The target was the transcription regulator AsnC/Lrp ligand binding domain-containing protein from the TACK group: MNILFEVDVMPSACVLIRASAGRYKEVLNAVKSLKGVVKAFPVLGRFDIVADIEVEKYSDLASLVRRIGRIGGVAFTETLVEMEVV

The starting design was a 73-residue minibinder: QERQFVDVEGGPLGDALQRGEEPSERLLRERRAAYASALAAAESQGASDRVVRILARAVAFVDELIEEVRRSQ

In silico complex, binder last:
Amino acid sequence: MNILFEVDVMPSACVLIRASAGRYKEVLNAVKSLKGVVKAFPVLGRFDIVADIEVEKYSDLASLVRRIGRIGGVAFTETLVEMEVV
Amino acid sequence: QERQFVDVEGGPLGDALQRGEEPSERLLRERRAAYASALAAAESQGASDRVVRILARAVAFVDELIEEVRRSQ
């Protein structure tokens, strides 16, 4: 059972991922297997993949982004984090 | 805090913002194009409302930064 404070703080984010040439499928499969990735889908242009992220706290998001960046075949990533409105 | 917005982490734009540096208009326009393309793909593929919202806000955020840079220069 999560502590109430941690349940009430849930960052919303997506990670934009560029895969090295020829490694798109490998990267997509690896990303989809990570805990916290709800889904991942292709995009065109500067990035190849968008990963929809759902984690309980910001430290988990930071760890997940680092893990994504270390996947073989990932060239670069950018993370978009939704900030809460008062 | 009256509006939700997006924070950009990583990449040239995220790095500049982390260092407290003003991004160039050229960098901002390149990032806007990338986020807009991702938004269009998300919409065409029926991505979740969360992903679409985040990407739309990213485009809007960059547009605000472009206006700020143009006004200050």

All structures and changes in binding were computed, not measured.

The first candidate changed tyrosine 35 to methionine and alanine 38 to isoleucine, both in the binder's second helix. With these installed, it was predicted to be a far inferior binder. Tyr35 had rested against the target's Leu16 and Leu80 and hydrogen-bonded to its Glu78, whereas methionine kept only Leu16. Ile38 pressed closer to target Leu16 and Val43 than alanine had, so lost aromatic packing, crowding or both could have been responsible.

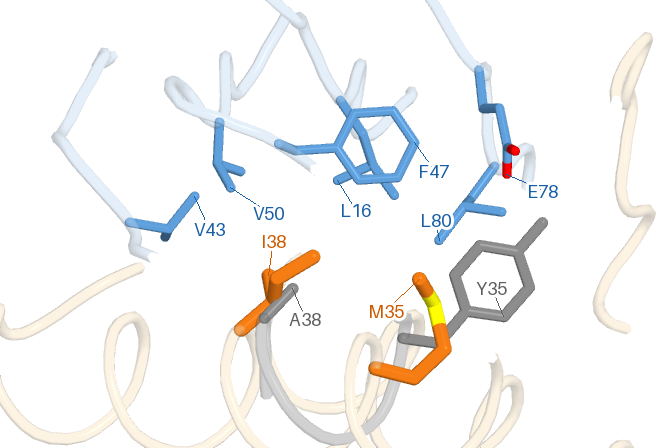
Tyrosine 35 to methionine and alanine 38 to isoleucine, with old side chains gray, new ones orange, and target residues, including Leu16, Val43 and Leu80, blue. Only one of the repeated predictions is pictured each time, with dashes for its possible hydrogen bonds; the text counts only contacts that most of the models share.

The next candidate took arginine 3 to methionine, near the binder's amino terminus, and alanine 58 to threonine, in its third helix. The predicted affinity roughly equalled that of the starting design, which stayed in place. Met3 gained a backbone hydrogen bond with target Val85, and Thr58 met target Leu80 as alanine had, but the binder's Tyr35 lost that same leucine.

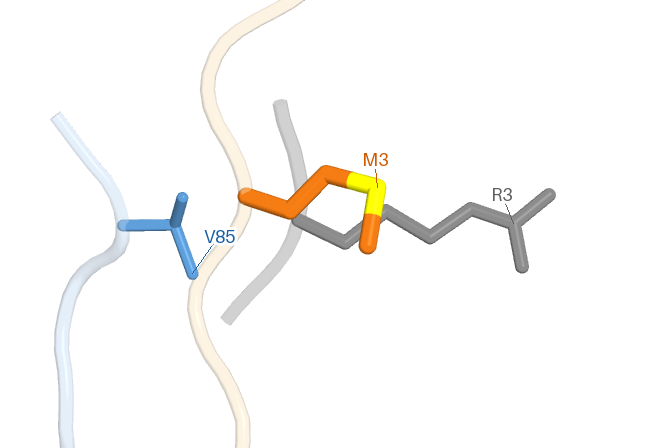
Arginine 3 to methionine, beside target Val85.

At the same positions, arginine 3 to glutamate and alanine 58 to tyrosine rendered the binder less potent in the prediction. Glu3 found no lasting partner, while Tyr58 reached target Leu80 and the backbone of Val81. The binder shifted, and its strand lost backbone hydrogen bonds to target Val81 and Met83. Perhaps the large ring had pried the strands apart.

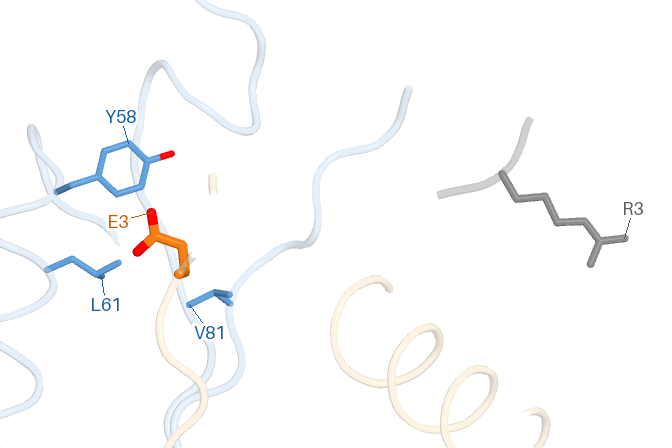
Arginine 3 to glutamate, with the old binder laid onto the new pose and target Tyr58, Leu61 and Val81 drawn.

With glutamine 1 to tyrosine and arginine 31 to tryptophan installed, the modelled binder was about equivalent to the start. Tyr1 made no steady contact. In the second helix, Arg31 had formed a salt bridge with target Glu78 while sitting near the like-charged Arg46. Tryptophan hydrogen-bonded to that glutamate and lay against target Arg46, Phe47 and Phe76. Losses elsewhere, including the contact of binder Val51 with target Phe41, may have offset this new packing.

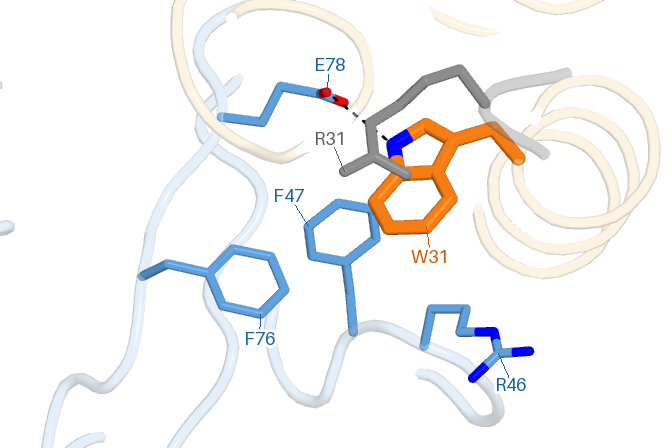
Arginine 31 to tryptophan, among target Arg46, Phe47, Phe76 and Glu78.

The computed affinity conferred by glutamine 1 to aspartate and glutamine 45 to tyrosine was also close to that of the starting design. Asp1 stayed unengaged. Tyr45, in the second helix, covered target Phe41 and Pro42 as glutamine had, and traded a hydrogen bond to Pro42 for one from its own backbone to target Lys39. It looked like an even exchange, and neither mutation was kept.

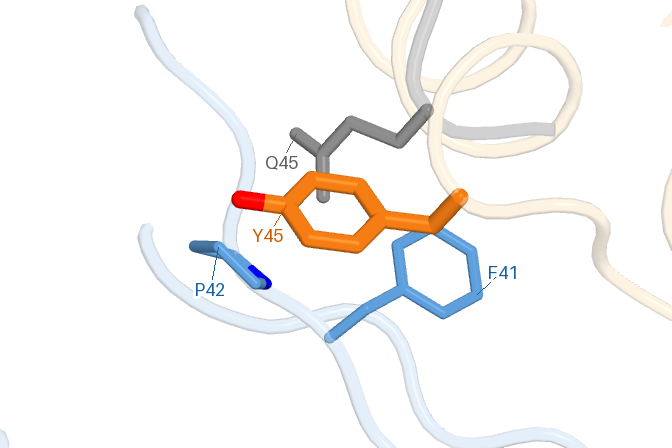
Glutamine 45 to tyrosine, beside target Phe41 and Pro42.

Glutamine 4 to tyrosine, alone, rendered the binder more potent by prediction. This position lay on the binder's strand, where glutamine had only grazed target Glu82, Met83 and Glu84. Tyrosine settled against all three, and its broad ring probably helped by covering more of the neighbouring target strand. This candidate became the best design so far.

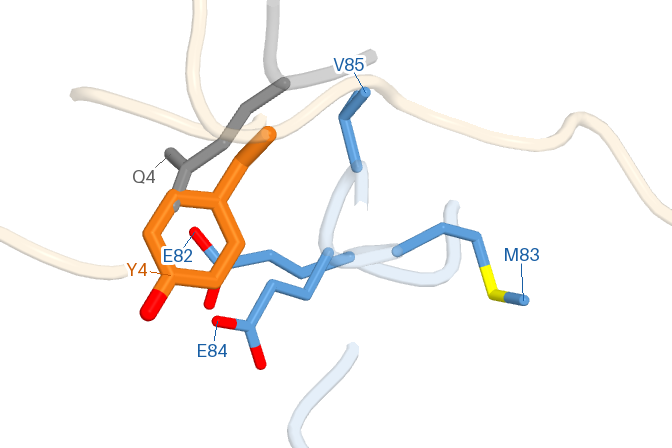
Glutamine 4 to tyrosine, alongside target Glu82, Met83, Glu84 and Val85.

With alanine 38 to tyrosine added to that design, the predicted result was a far inferior binder. Alanine had lightly brushed a hydrophobic patch on the target that included Leu16, Val43 and Val50. Tyrosine engaged these and hydrogen-bonded to target Asp48, but further along the helix, binder Glu30 lost its salt bridge to target Arg46. The likely lesson was that the helix needed a small residue here to sit properly.

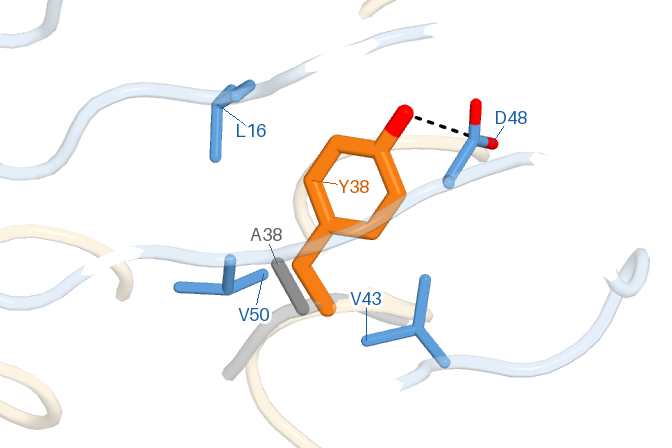
Alanine 38 to tyrosine, among target Leu16, Val43, Asp48 and Val50.

Then came tyrosine 4 to asparagine with glycine 11 to tyrosine, whose expected affinity trailed far behind that of the best design so far. Asn4 gave up the ring's packing and took over the backbone bond to target Met83 from binder Phe5, suggesting that the strand had slipped out of register. Tyr11, in the following loop, merely skimmed target Glu78. Either mutation could have caused the disturbance.

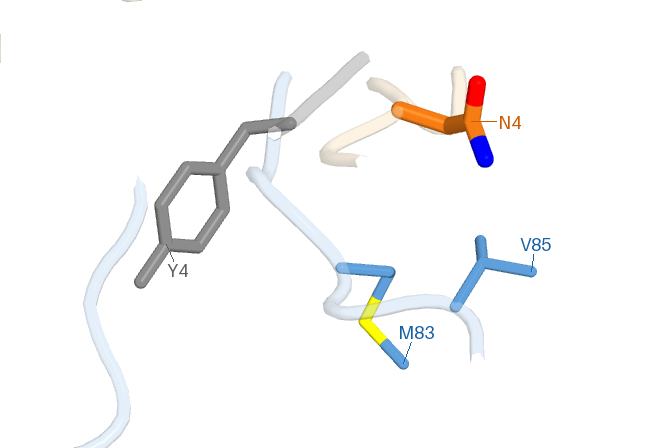
Tyrosine 4 to asparagine near target Met83 and Val85, with the old binder laid onto the new pose.

Glutamine 45 to methionine and valine 51 to tyrosine made the modelled binder much less potent. Met45 stayed on target Phe41 but lost the backbone hydrogen bond to Lys39. In the third helix, Val51 had fitted against target Cys14, Phe41 and Asp52. Tyrosine lost Phe41, as did binder Ala47, so the ring may have been too bulky for this space.

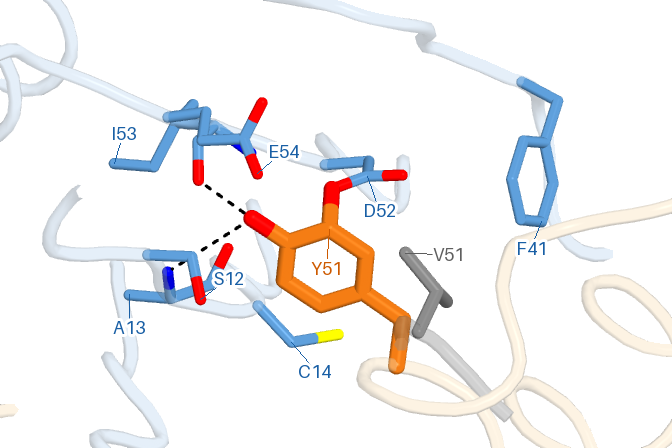
Valine 51 to tyrosine, with target residues including Cys14, Phe41 and Asp52.

With glycine 10 to alanine and arginine 57 to lysine in place, the candidate was again predicted to bind far worse. In the third helix, Lys57 lost arginine's faint contact with target Glu82. Position 10 had little contact before or after, but its neighbour Glu9 lost a backbone bond to target Thr79. Glycine may have allowed a turn at the strand's end that alanine could not easily adopt.

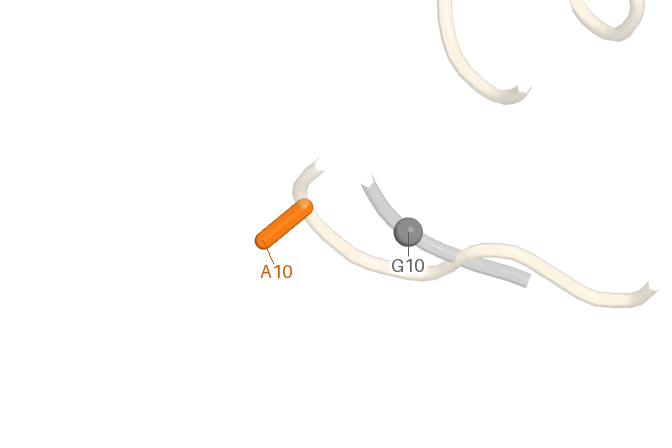
Glycine 10 to alanine, with the old binder laid onto the new pose and no target residue close enough to draw.

The predicted affinity conferred by aspartate 49 to lysine fell below that of the best design so far. Neither residue held a steady contact with the target, and although binder Ala41 lost target Phe41, the contacts did not really explain the result. Aspartate often stabilizes the beginning of a helix, where this one sat, so the cost may have been internal to the binder.

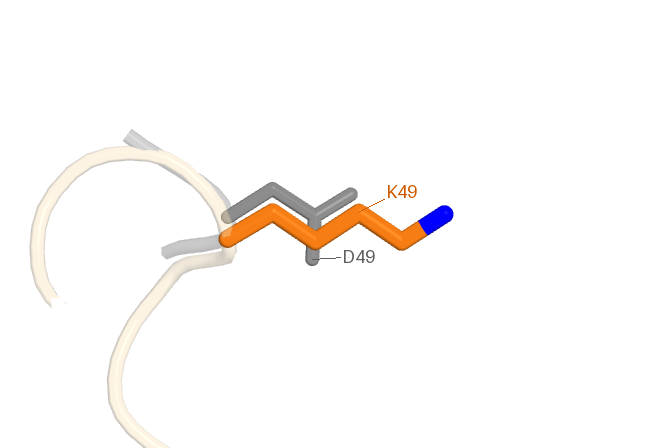
Aspartate 49 to lysine, with no target residue near enough to show.

Tyrosine 4 to lysine and aspartate 7 to leucine, both on the strand, rendered the binder more potent in the computation. Lys4 still lay against target Glu82 and Glu84, let go of Met83, and added a salt bridge to Glu82. Leu7 kept the backbone bond to target Val81, though in this model it lacked aspartate's packing against Met83. Adding a positive charge and removing a negative one plausibly suited this acidic stretch, but neither mutation was tested alone. Both were carried forward.

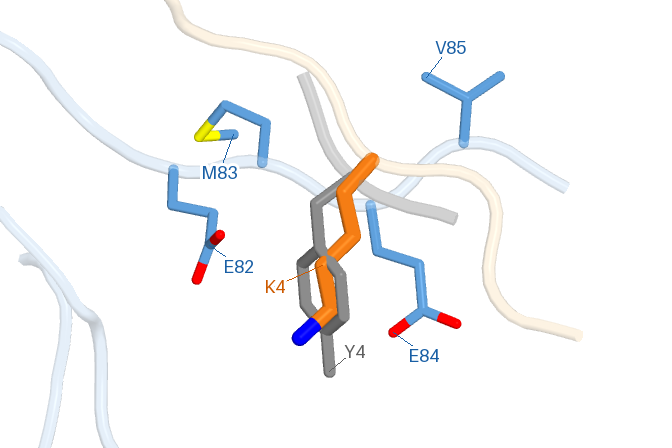
Tyrosine 4 to lysine, alongside target Glu82, Met83, Glu84 and Val85.

With glutamine 45 to arginine and arginine 50 to isoleucine installed, that design became a far inferior binder by prediction. Arg45 touched target Phe41 and Pro42 but lacked the backbone bond to Lys39. Arg50, in the third helix, had leaned on target Ser12 and formed salt bridges with Asp52 and Glu54. A short, uncharged isoleucine could not replace those bridges, which probably contributed to the loss.

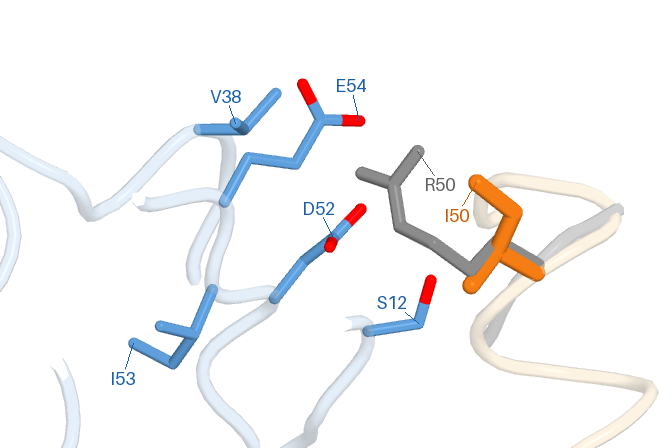
Arginine 50 to isoleucine, with target residues including Ser12, Asp52 and Glu54.

For tyrosine 35 to methionine with arginine 50 to glutamine, the computed affinity lagged far behind that of the best design so far. Met35 only brushed target Leu16, Glu78 and Leu80, all former partners of the tyrosine. Gln50 hydrogen-bonded to target Ser12, but the salt bridges were gone. Polarity seemed a poor substitute for charge, although the paired mutation prevented a firm conclusion.

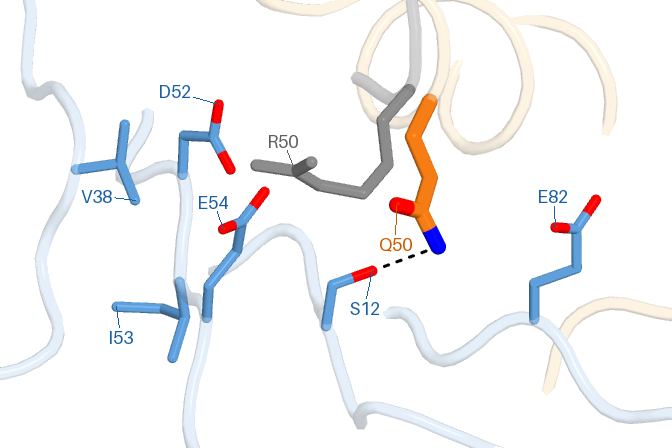
Arginine 50 to glutamine, with target residues including Ser12, Asp52 and Glu54.

Glutamate 9 to glutamine and valine 51 to leucine made the binder more potent, according to the prediction. Gln9 kept the strand's backbone bond to target Thr79, shed a negative charge and gained contact with target Val81. Leu51 retained target Phe41 and Asp52 and reached Cys14, which valine was missing in the best design so far. A modestly longer side chain may have filled the space where tyrosine had seemed too large, though the credit belonged to the pair. Both were kept, even though binder Tyr35 lost its hydrogen bond to target Glu78.

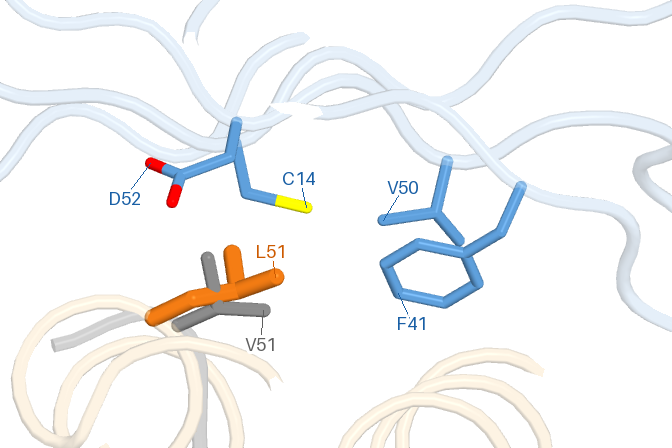
Valine 51 to leucine, among target Cys14, Phe41, Val50 and Asp52.

With glycine 11 to glutamate added, the modelled binder was far inferior. Glutamate made only glancing contact with target Thr77 and Glu78, little more than glycine had, and binder Gln9 lost target Val81. Repulsion from Glu78 was possible, but tyrosine here had also been part of a much weaker prediction. A need for glycine's backbone freedom in this loop would fit both.

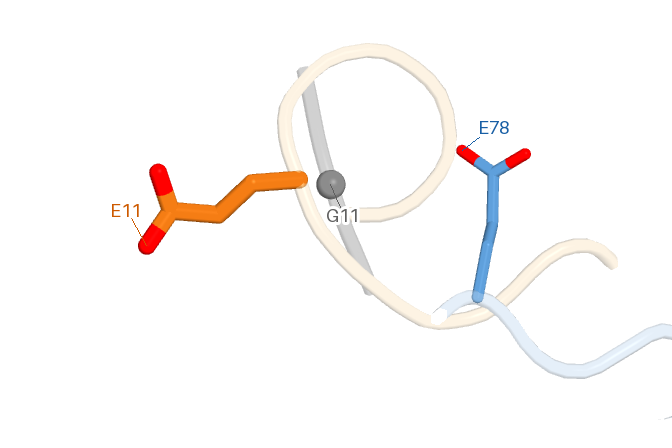
Glycine 11 to glutamate, near target Glu78.

The expected affinity conferred by serine 37 to arginine about matched that of the best design so far. Serine, in the second helix, had hydrogen-bonded to the backbone of target Leu44, whereas arginine only skirted Val43, Leu44 and Gly45 there. Gains elsewhere, such as binder Ile54 meeting target Leu80, may have compensated. The mutation was not kept.

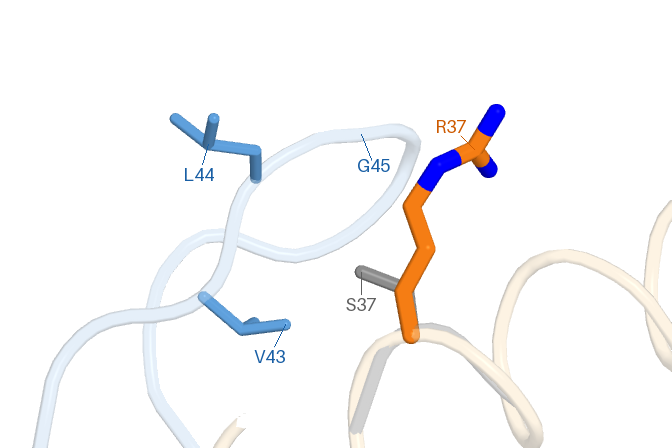
Serine 37 to arginine, beside target Val43, Leu44 and Gly45.

The best design overall therefore carried glutamine 4 to lysine, aspartate 7 to leucine, glutamate 9 to glutamine and valine 51 to leucine, and was predicted to bind far better than the start. Its sequence was: QERKFVLVQGGPLGDALQRGEEPSERLLRERRAAYASALAAAESQGASDRLVRILARAVAFVDELIEEVRRSQ

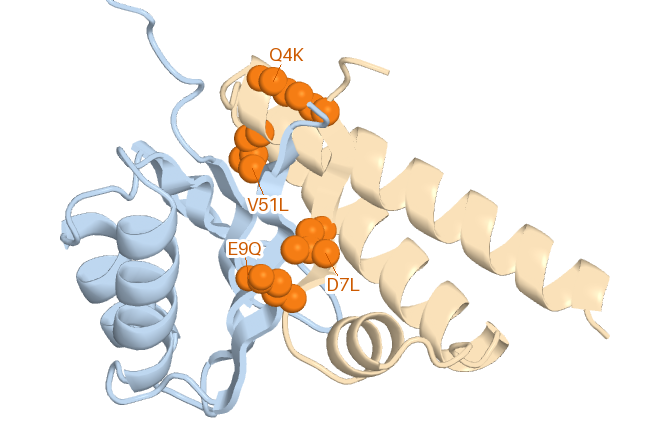
The whole final complex, with the target pale blue, the binder pale orange and the side chains that differ from the start as orange spheres.

What the predictions favored was a binder strand paired with the target's edge, with Phe5, Leu7 and Gln9 making backbone bonds to target Met83, Val81 and Thr79. Binder position 4 did well with a side chain long enough to lie along target Glu82 and Glu84, either tyrosine or, together with Leu7, lysine.

On the helices, the favored designs placed aromatic Tyr35 over target Leu16 and Leu80, alanines and Gln45 around target Phe41, and a medium-sized aliphatic residue at position 51 beside target Cys14. Complementary charges surrounded that packing: binder Arg50 met target Asp52 and Glu54, binder Arg53 and Arg57 met target Glu82, and binder Glu30 and Arg31 met target Arg46 and Glu78, respectively.

The predictions argued against tyrosine at binder position 38, glutamate at 11 and lysine at 49. Less certainly, because those mutations came in pairs, they discouraged large rings at 51 and 58 and the replacement of Gly10, Tyr35 or Arg50. Added contact seemed to help only when the strand pairing and the seating of the helices survived it.